# Minibinder interface with an Spx/MgsR family regulator

The binder covers a polar surface of loops and helix ends, rich in lysine and arginine, on an Spx/MgsR family RNA polymerase-binding regulatory protein from Sphingobacteriaceae. All structures and binding outcomes here are computed, not measured.

Target sequence: MKAKIFGIPNCNSVKKARTWLKDNNIEEDFHDFKKMGIDREHLKKWTAEFGWESVLNRKGTTWRNLDQTVKDKVVDEDSAINLMLENTSAIKRPVVESKKGNTIGYDESIFETTYL

Starting binder, 72 residues: QYYYNFRNLSDLRRFMRRRRAAQGQNPDQEGYSPEEIVEYVRDQAHNRADLDDLLSDFPEDLVDYILRRLGQ

Folding the sequences together gives this model.
């Protein structure tokens, strides 16, 4: 099985997920949000599956440093996607995609039930 | 004093054990004060860790406290 993992290399949650995949002999392809951005089709798929409130990280400095007028515009899936397209650091990470299913964030129990 | 426990925070545990020992404190003291967590986050930010990921693991009121202490 091969997985696609999306995130930022210095992210501890991403490091843990990549280590887990390696330890379980799952080949992975890493997509760096900061270098490669993300397209609307991925965000739409993720927000449909997980909900936009789970995909958009509003606890981080990326969100908190945005102008209040920009933050006030985020009220639904489409407005959240538009914000994340312009601010990929606000996307919850890691996102992992595979034939066996998709996950958001790192949780060892969820990884075990999803990918093993 | 209010203290916190967190999943997937082995780096925090390792950092605090070292720091507490250097300060003559019990390195195995259960839980972490808000100030201890601020020091950990400051250390991680200095090492260019992904701050948004780190903050996502903490309760919102603690994140507000951390950011105020870091942004002073």
């Amino acid at each position: 099985m091969k997985a696609k993992i999306f995130g930022i290399p210095n992210c501890n949650s991403v490091k843990k997920a990549r280590t887990w995949l390696k330890d379980n002999n799952i080949e992975e392809d890493f997509h760096d949000f900061k270098k490669m951005g993300i397209d609307r089709e991925h965000l739409k798929k993720w927000t449909a599956e997980f909900g936009w409130e789970s995909v958009l990280n509003r606890k981080g400095t990326t969100w908190r440093n945005l102008d209040q007028t920009v933050k006030d515009k985020v009220v639904d899936e489409d407005s959240a996607i538009n914000l994340m397209l312009e601010n990929t650091s606000a996307i919850k990470r890691p996102v992992v995609e595979s034939k066996k299913g998709n996950t958001i964030g790192y949780d060892e129990s969820i990884f075990e039930t999803t990918y093993l | 004093q209010y203290y916190y426990n967190f999943r997937n925070l082995s780096d925090l545990r390792r950092f605090m054990r070292r720091r507490r020992a250097a300060q003559g404190q019990n390195p195995d003291q259960e839980g972490y004060s808000p100030e201890e967590i601020v020091e950990y986050v400051r250390d991680q930010a200095h090492n260019r860790a992904d701050l948004d990921d780190l903050l996502s693991d903490f309760p919102e009121d603690l994140v507000d406290y951390i950011l105020r202490r870091l942004g002073q």

At the start, binder Asp50 and Asp52 form salt bridges with target Arg93. Asp52 also hydrogen-bonds to target Asn57, Thr61 and Thr62, and binder Asp53 to target Ser13. Each round edits the running best, initially this starting binder.

## Helix 3 and its neighbours

Round 1. Binding to the target under p.Ala49Tyr/p.Leu54Phe/p.Leu67Tyr is predicted to be impaired. In helix 3, Ala49 and Leu54 only graze target Asn10 and Asn12, while Leu67 in helix 4 rests on target Arg64. The variant has no reliable pose, perhaps because the rings crowd this polar surface.

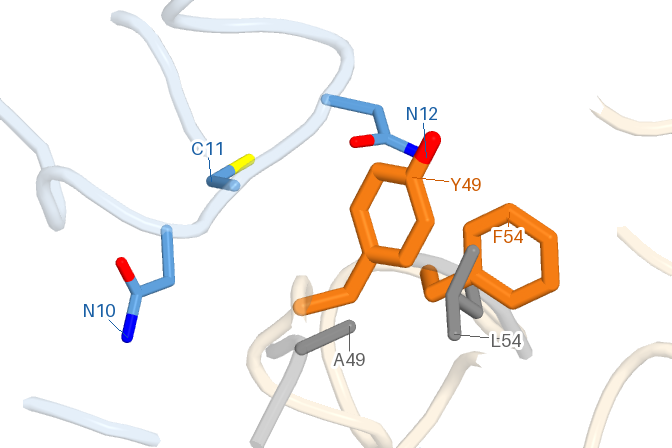
Binder p.Leu54Phe/p.Ala49Tyr overlaid on the earlier pose near target Asn10 and Asn12, with old side chains gray, new ones orange and target residues blue. In every panel, a dashed line is a polar contact in that particular model; the text counts only contacts that most of the models share.

Round 2. p.Asp11Ala/p.Leu51Tyr/p.Asp52Asn seems to diminish predicted affinity. Asp11 in helix 1 and Leu51 in helix 3 have only marginal contacts, but Asp52 is closely engaged. Asparagine removes its charge and replaces a hydrogen-bond acceptor with a donor, which may explain why no convincing pose emerges.

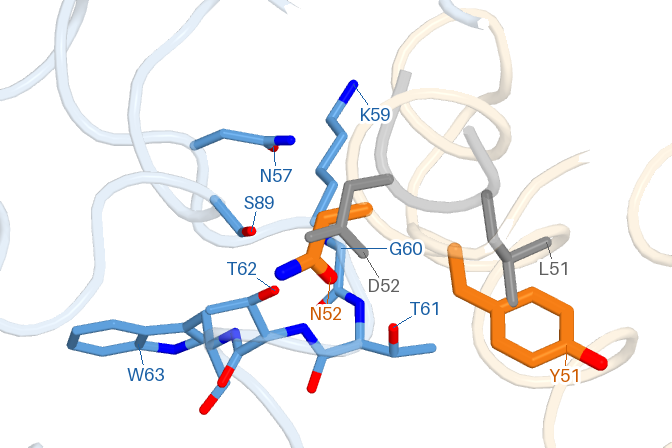
Binder p.Asp52Asn/p.Leu51Tyr overlaid on the earlier pose near target Asn57, Thr61 and Thr62.

Round 3. With p.Asp11Glu/p.Arg48Pro/p.Asp57Trp in place, the binder is predicted to far outperform the running best, and all three edits carry forward. The longer Glu11 forms a salt bridge with target Lys16. In helix 3, Trp57 lies against target Gly105, Asp107 and Ile110, where aspartate had no steady partner, and position 48 gives up its backbone bond to target Asn10.

The pose shifts. Binder Ser10 now hydrogen-bonds to target Asp107, and binder Arg14 pairs with target Glu108. Binder Asp50 moves to target Asn12, leaving Asp53 to bridge to target Arg93. Covering a partly nonpolar patch with a large ring plausibly helps, although no edit is isolated.

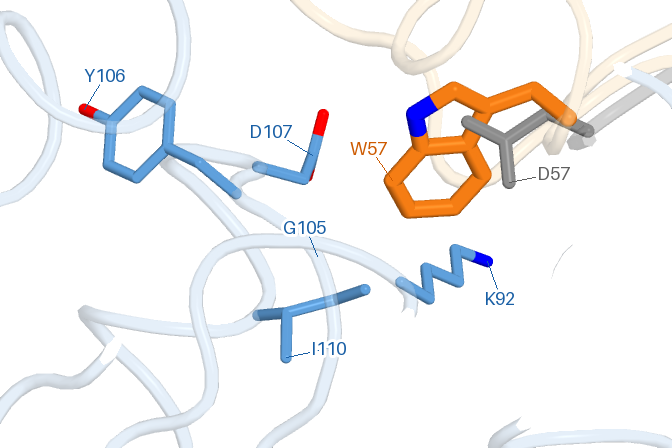
Binder p.Asp57Trp near target Gly105, Asp107 and Ile110, with the old binder overlaid on the new pose.

Round 4. Against the running best, p.Asn8Leu/p.Asp50Phe/p.Asp53Thr likely loses on binding by a wide margin. Asn8, in the loop before helix 1, packs against target Ile110. Phenylalanine cannot reproduce Asp50's side-chain bonds to target Asn12, nor threonine Asp53's salt bridge, which may be why the pose becomes uncertain.

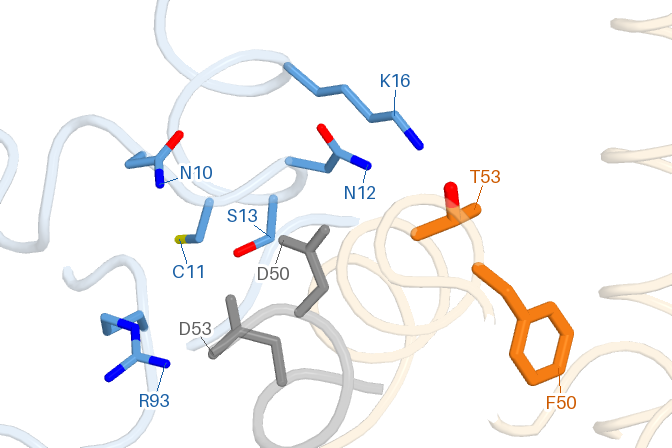
Binder p.Asp53Thr/p.Asp50Phe overlaid on the earlier pose near target Asn12, Ser13 and Arg93.

## Helix 1 and the surrounding contacts

Round 5. If p.Glu11Asp/p.Arg13Tyr/p.Gln44Leu goes ahead, the running best is expected to be roughly matched as a binder, so it stays. Asp11 keeps the salt bridge to target Lys16. Position 13 loses only a faint touch on target Ser109, and Leu44 in helix 2 drops glutamine's hydrogen bonds to target Asn12 and Lys16. Those bonds appear dispensable here.

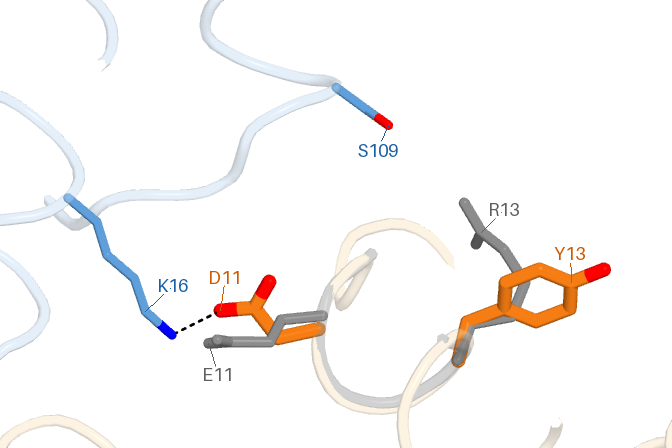
Binder p.Glu11Asp/p.Arg13Tyr near target Lys16 and Ser109.

Round 6. The predicted binding call for p.Glu11Met/p.Gln44Asn/p.Asp52Asn is a large loss. Methionine cannot form a salt bridge with target Lys16, Asn44 shortens another of that lysine's partners, and Asp52 is again neutralized. Without a trustworthy pose, these possible causes cannot be separated.

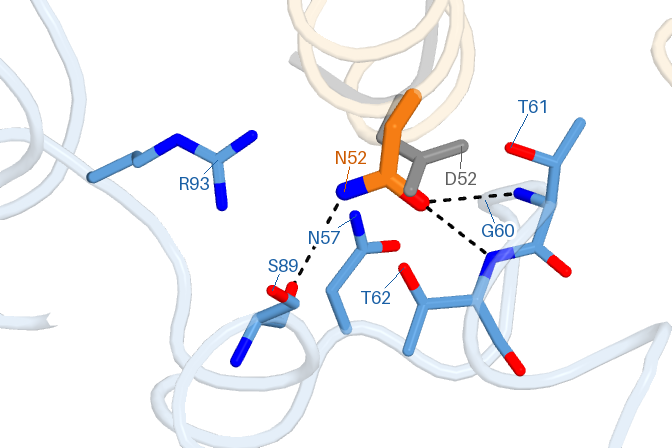
Binder p.Asp52Asn near target Asn57, Thr61 and Thr62.

Round 7. Binding under p.Ser10Pro/p.Ser56Asp/p.Trp57Asp is predicted to be severely impaired. Proline has neither a backbone NH nor a hydroxyl, and position 10 loses its bonds to target Asp107. Asp57 abandons the patch that tryptophan covered, and binder Arg14 parts from target Glu108. Asp56 in helix 3 turns simple packing on target Lys92 into a salt bridge, which evidently cannot compensate.

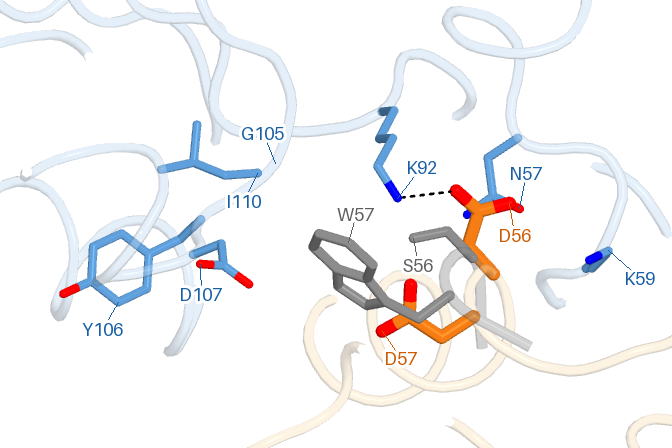
Binder p.Ser56Asp/p.Trp57Asp near target Lys92, Asp107 and Ile110.

Round 8. p.Ser10Pro/p.Glu11Asp/p.Trp57Asp seems to diminish predicted affinity sharply. Asp11 still pairs with target Lys16, but Pro10 and Asp57 have no steady contacts, and the Arg14 bridge goes again. Since round 5 tolerates Asp11, the other edits are the likelier causes. A carboxylate is also a poor chemical match for the patch around target Asp107.

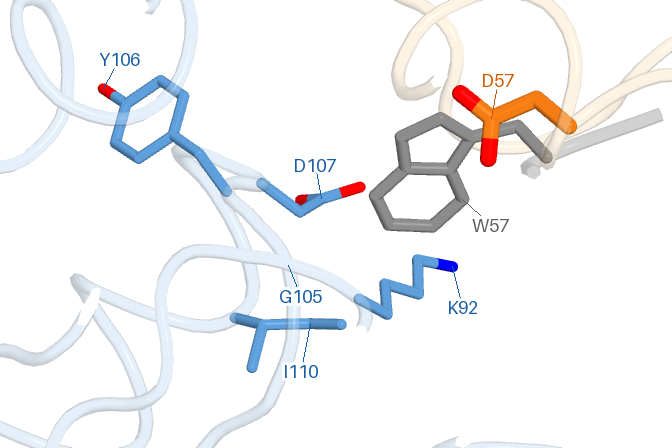
Binder p.Trp57Asp near target Gly105, Asp107 and Ile110.

Round 9. With p.Glu11Thr/p.Asp52Asn/p.Phe58Gln in place, the binder is predicted to fall far short of the running best. It has no dependable pose. Phe58, in the loop after helix 3, bonds to target Lys59 through its backbone, which glutamine could also do, so suspicion falls more on the two missing carboxylates.

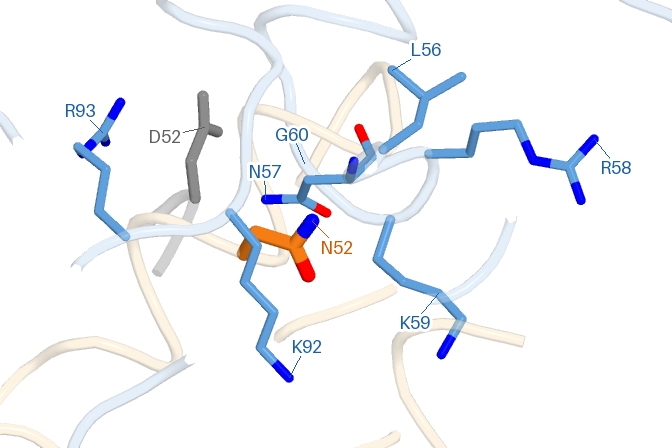
Binder p.Asp52Asn overlaid on the earlier pose near target Asn57, Gly60 and Arg93.

Round 10. Against the running best, p.Ser10Pro/p.Glu11Asp/p.Ala49Asp likely loses heavily on binding. Asp49 keeps alanine's backbone bond to target Arg93, packs against target Ile8 and Cys11, and gains a salt bridge to target Lys34. Asp11 holds target Lys16. However, Pro10 leaves target Asp107, and binder Arg14, Gln44 and Asp50 each lose a polar contact. With Trp57 retained this time, proline looks costly in its own right.

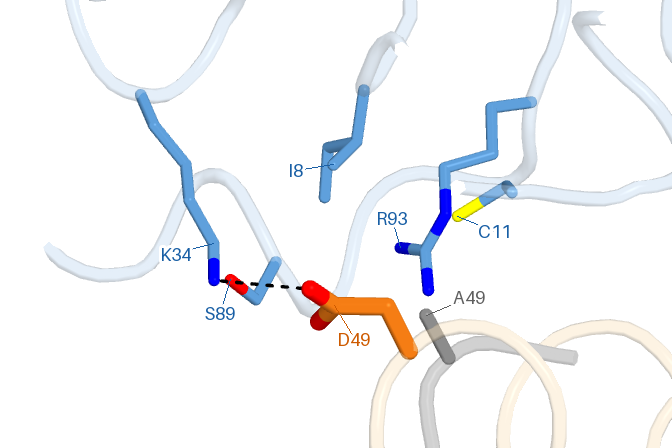
Binder p.Ala49Asp near target Ile8, Cys11, Lys34 and Arg93.

Round 11. If p.Asn8Leu/p.Glu11Gln/p.Ser56Gln goes ahead, the running best is expected to remain the better binder. Leu8 loses contact with target Ile110 despite being hydrophobic, while Gln56 packs against target Lys92 as serine does. Gln11 has glutamate's shape but no bridge to target Lys16. Set beside round 5, this suggests that charge matters more than length at position 11.

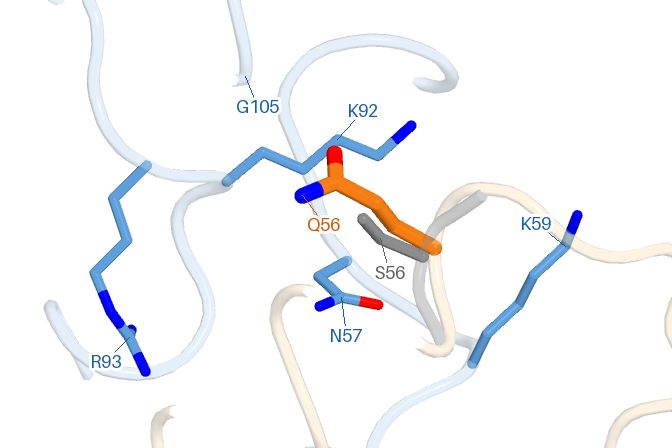
Binder p.Ser56Gln near target Lys59, Lys92 and Arg93.

Round 12. The predicted binding call for p.Glu11Pro/p.Arg13Gly/p.Asp53Thr is a large loss. No pose can be assigned with confidence. The edits remove the charged partners of target Lys16 and Arg93, and proline and glycine together may also loosen helix 1.

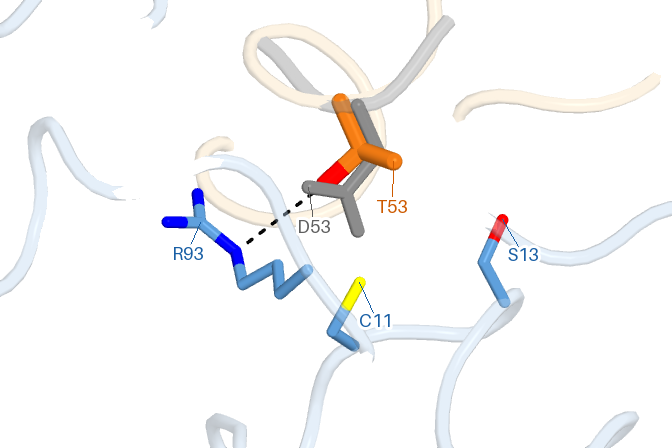
Binder p.Asp53Thr near target Cys11, Ser13 and Arg93.

## Helices 3 and 4 along the basic loops

Round 13. Binding under p.Asn47Gln/p.Asp53Thr/p.Leu67Tyr is predicted to be impaired. Gln47, in the loop before helix 3, loses asparagine's bond to the backbone of target Asn10. Thr53 still hydrogen-bonds to target Ser13, but the salt bridge with target Arg93 passes to binder Asp52. Tyr67 stays on target Arg64 and adds bonds to the target backbone at Lys59 and Thr61, apparently too little to offset the losses.

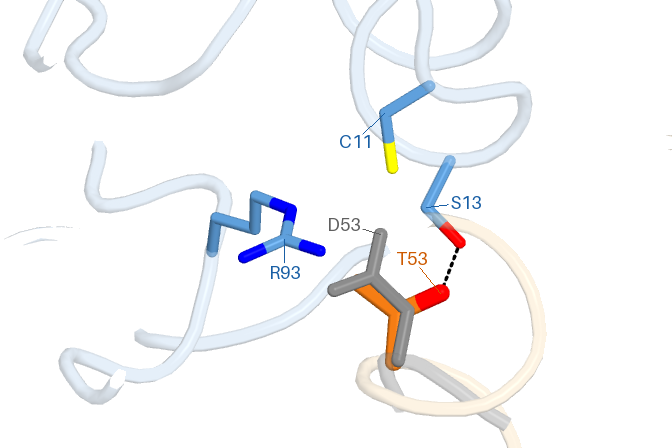
Binder p.Asp53Thr near target Cys11, Ser13 and Arg93.

Round 14. p.Asn5Tyr/p.Met16Ile/p.Glu60Trp seems to enhance predicted affinity, and this variant becomes the running best. Positions 5, in the opening loop, and 16, in helix 1, have no steady target contact before or after. In helix 4, Glu60 only brushes target Lys59 and Arg64, whereas Trp60 packs against target Arg58 and Lys59. An indole suits such long, positively charged side chains, making it the likeliest contributor, though it is not tested alone.

Binder Trp57 also extends to target Lys92 and Tyr106, and binder Leu9 gains a backbone bond to target Asp107. Ser10 keeps only its backbone bond there, and binder Asn47 lets go of target Asn10.

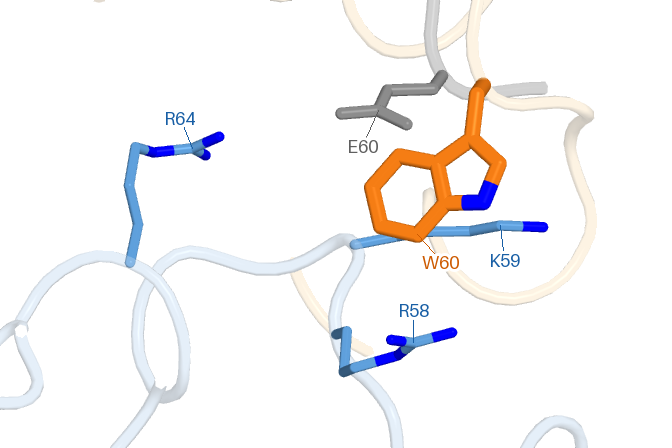
Binder p.Glu60Trp near target Arg58, Lys59 and Arg64.

Round 15. With p.Asp50Leu/p.Asp53Trp/p.Val63Tyr in place, the binder is predicted to underperform the running best badly. Val63 in helix 4 packs against target Lys59, and the aspartates serve target Asn12, Ser13 and Arg93. The variant finds no credible pose, suggesting that hydrophobic bulk cannot replace those polar bonds.

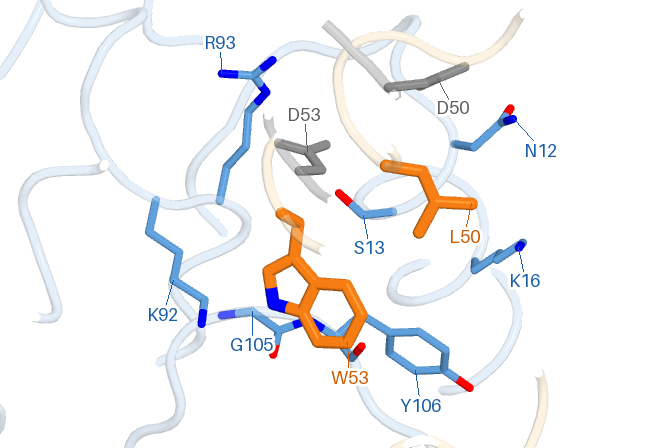
Binder p.Asp53Trp/p.Asp50Leu overlaid on the earlier pose near target Asn12, Ser13 and Arg93.

Round 16. Against the running best, p.Leu51Asp/p.Asp52Asn/p.Asp53Glu likely loses on binding by a long way. Leu51 only skims target Thr61, and Glu53 keeps its charge with a longer reach. The pose is unresolved although net charge is unchanged, so exact carboxylate placement probably matters.

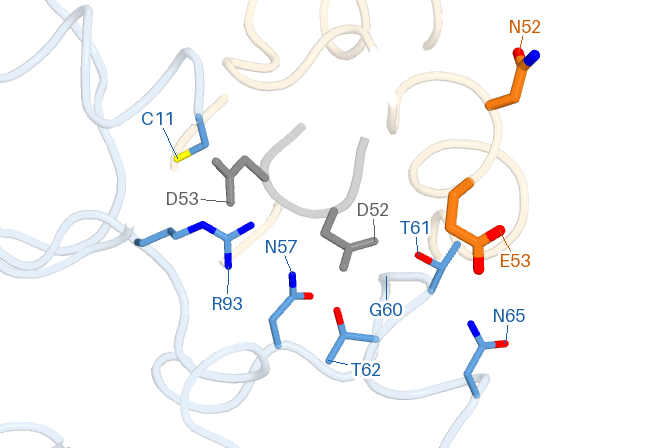
Binder p.Asp52Asn/p.Asp53Glu overlaid on the earlier pose near target Thr61, Thr62 and Arg93.

Round 17. If p.Pro48Tyr/p.Asp52Ser/p.Trp60Asp goes ahead, the running best is expected to remain by far the better binder. Again no firm pose emerges. Pro48 has little contact to lose, but serine probably cannot span Asp52's bonds to target Thr61 and Thr62, and Asp60 removes the ring lying on target Arg58 and Lys59.

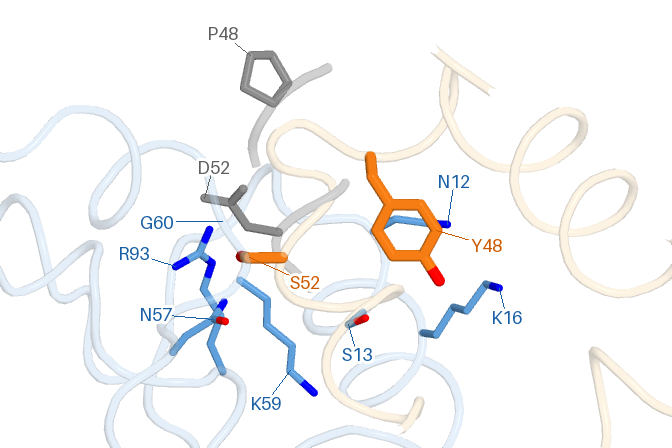
Binder p.Asp52Ser/p.Pro48Tyr overlaid on the earlier pose near target Asn12, Asn57 and Gly60.

## The whole interface

The best design overall comes from round 14 and carries p.Asn5Tyr/p.Asp11Glu/p.Met16Ile/p.Arg48Pro/p.Asp57Trp/p.Glu60Trp. It is predicted to bind far better than the start, with a confidently modelled interface.

Final binder: QYYYYFRNLSELRRFIRRRRAAQGQNPDQEGYSPEEIVEYVRDQAHNPADLDDLLSWFPWDLVDYILRRLGQ

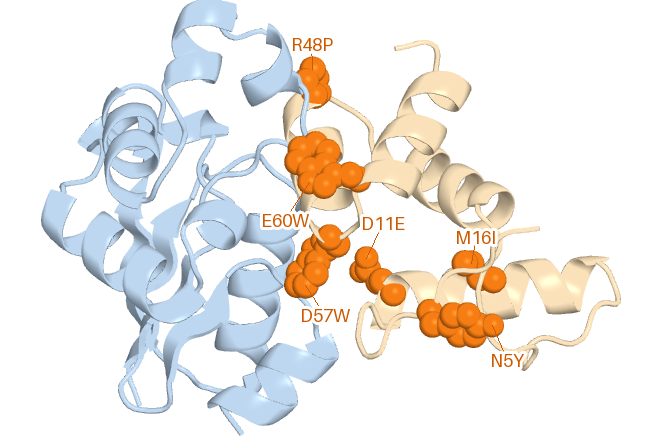
The final complex, with the target pale blue, the binder pale orange and side chains that differ from the start as orange spheres.

The predictions favor aspartates at the centre of the binder's face: Asp50 for target Asn12, Asp52 for target Thr61 and Thr62, and Asp53 for target Ser13 and Arg93. Every variant replacing one of them fares worse, always alongside other edits, and none lacking Asp52 has a reliable pose.

Around that centre, they favor binder Trp57 on the target's Gly105 to Ile110 patch and binder Trp60 on target Arg58 and Lys59. Helix 1 does best with an acid at position 11 for target Lys16, Arg14 paired with target Glu108, and the backbone at positions 9 and 10 free to bond to target Asp107.

They disfavor proline at binder position 10, a neutral residue at 11, and neutral or bulky replacements for the central aspartates. New salt bridges elsewhere do not appear to make up for losing the contacts around target Asp107.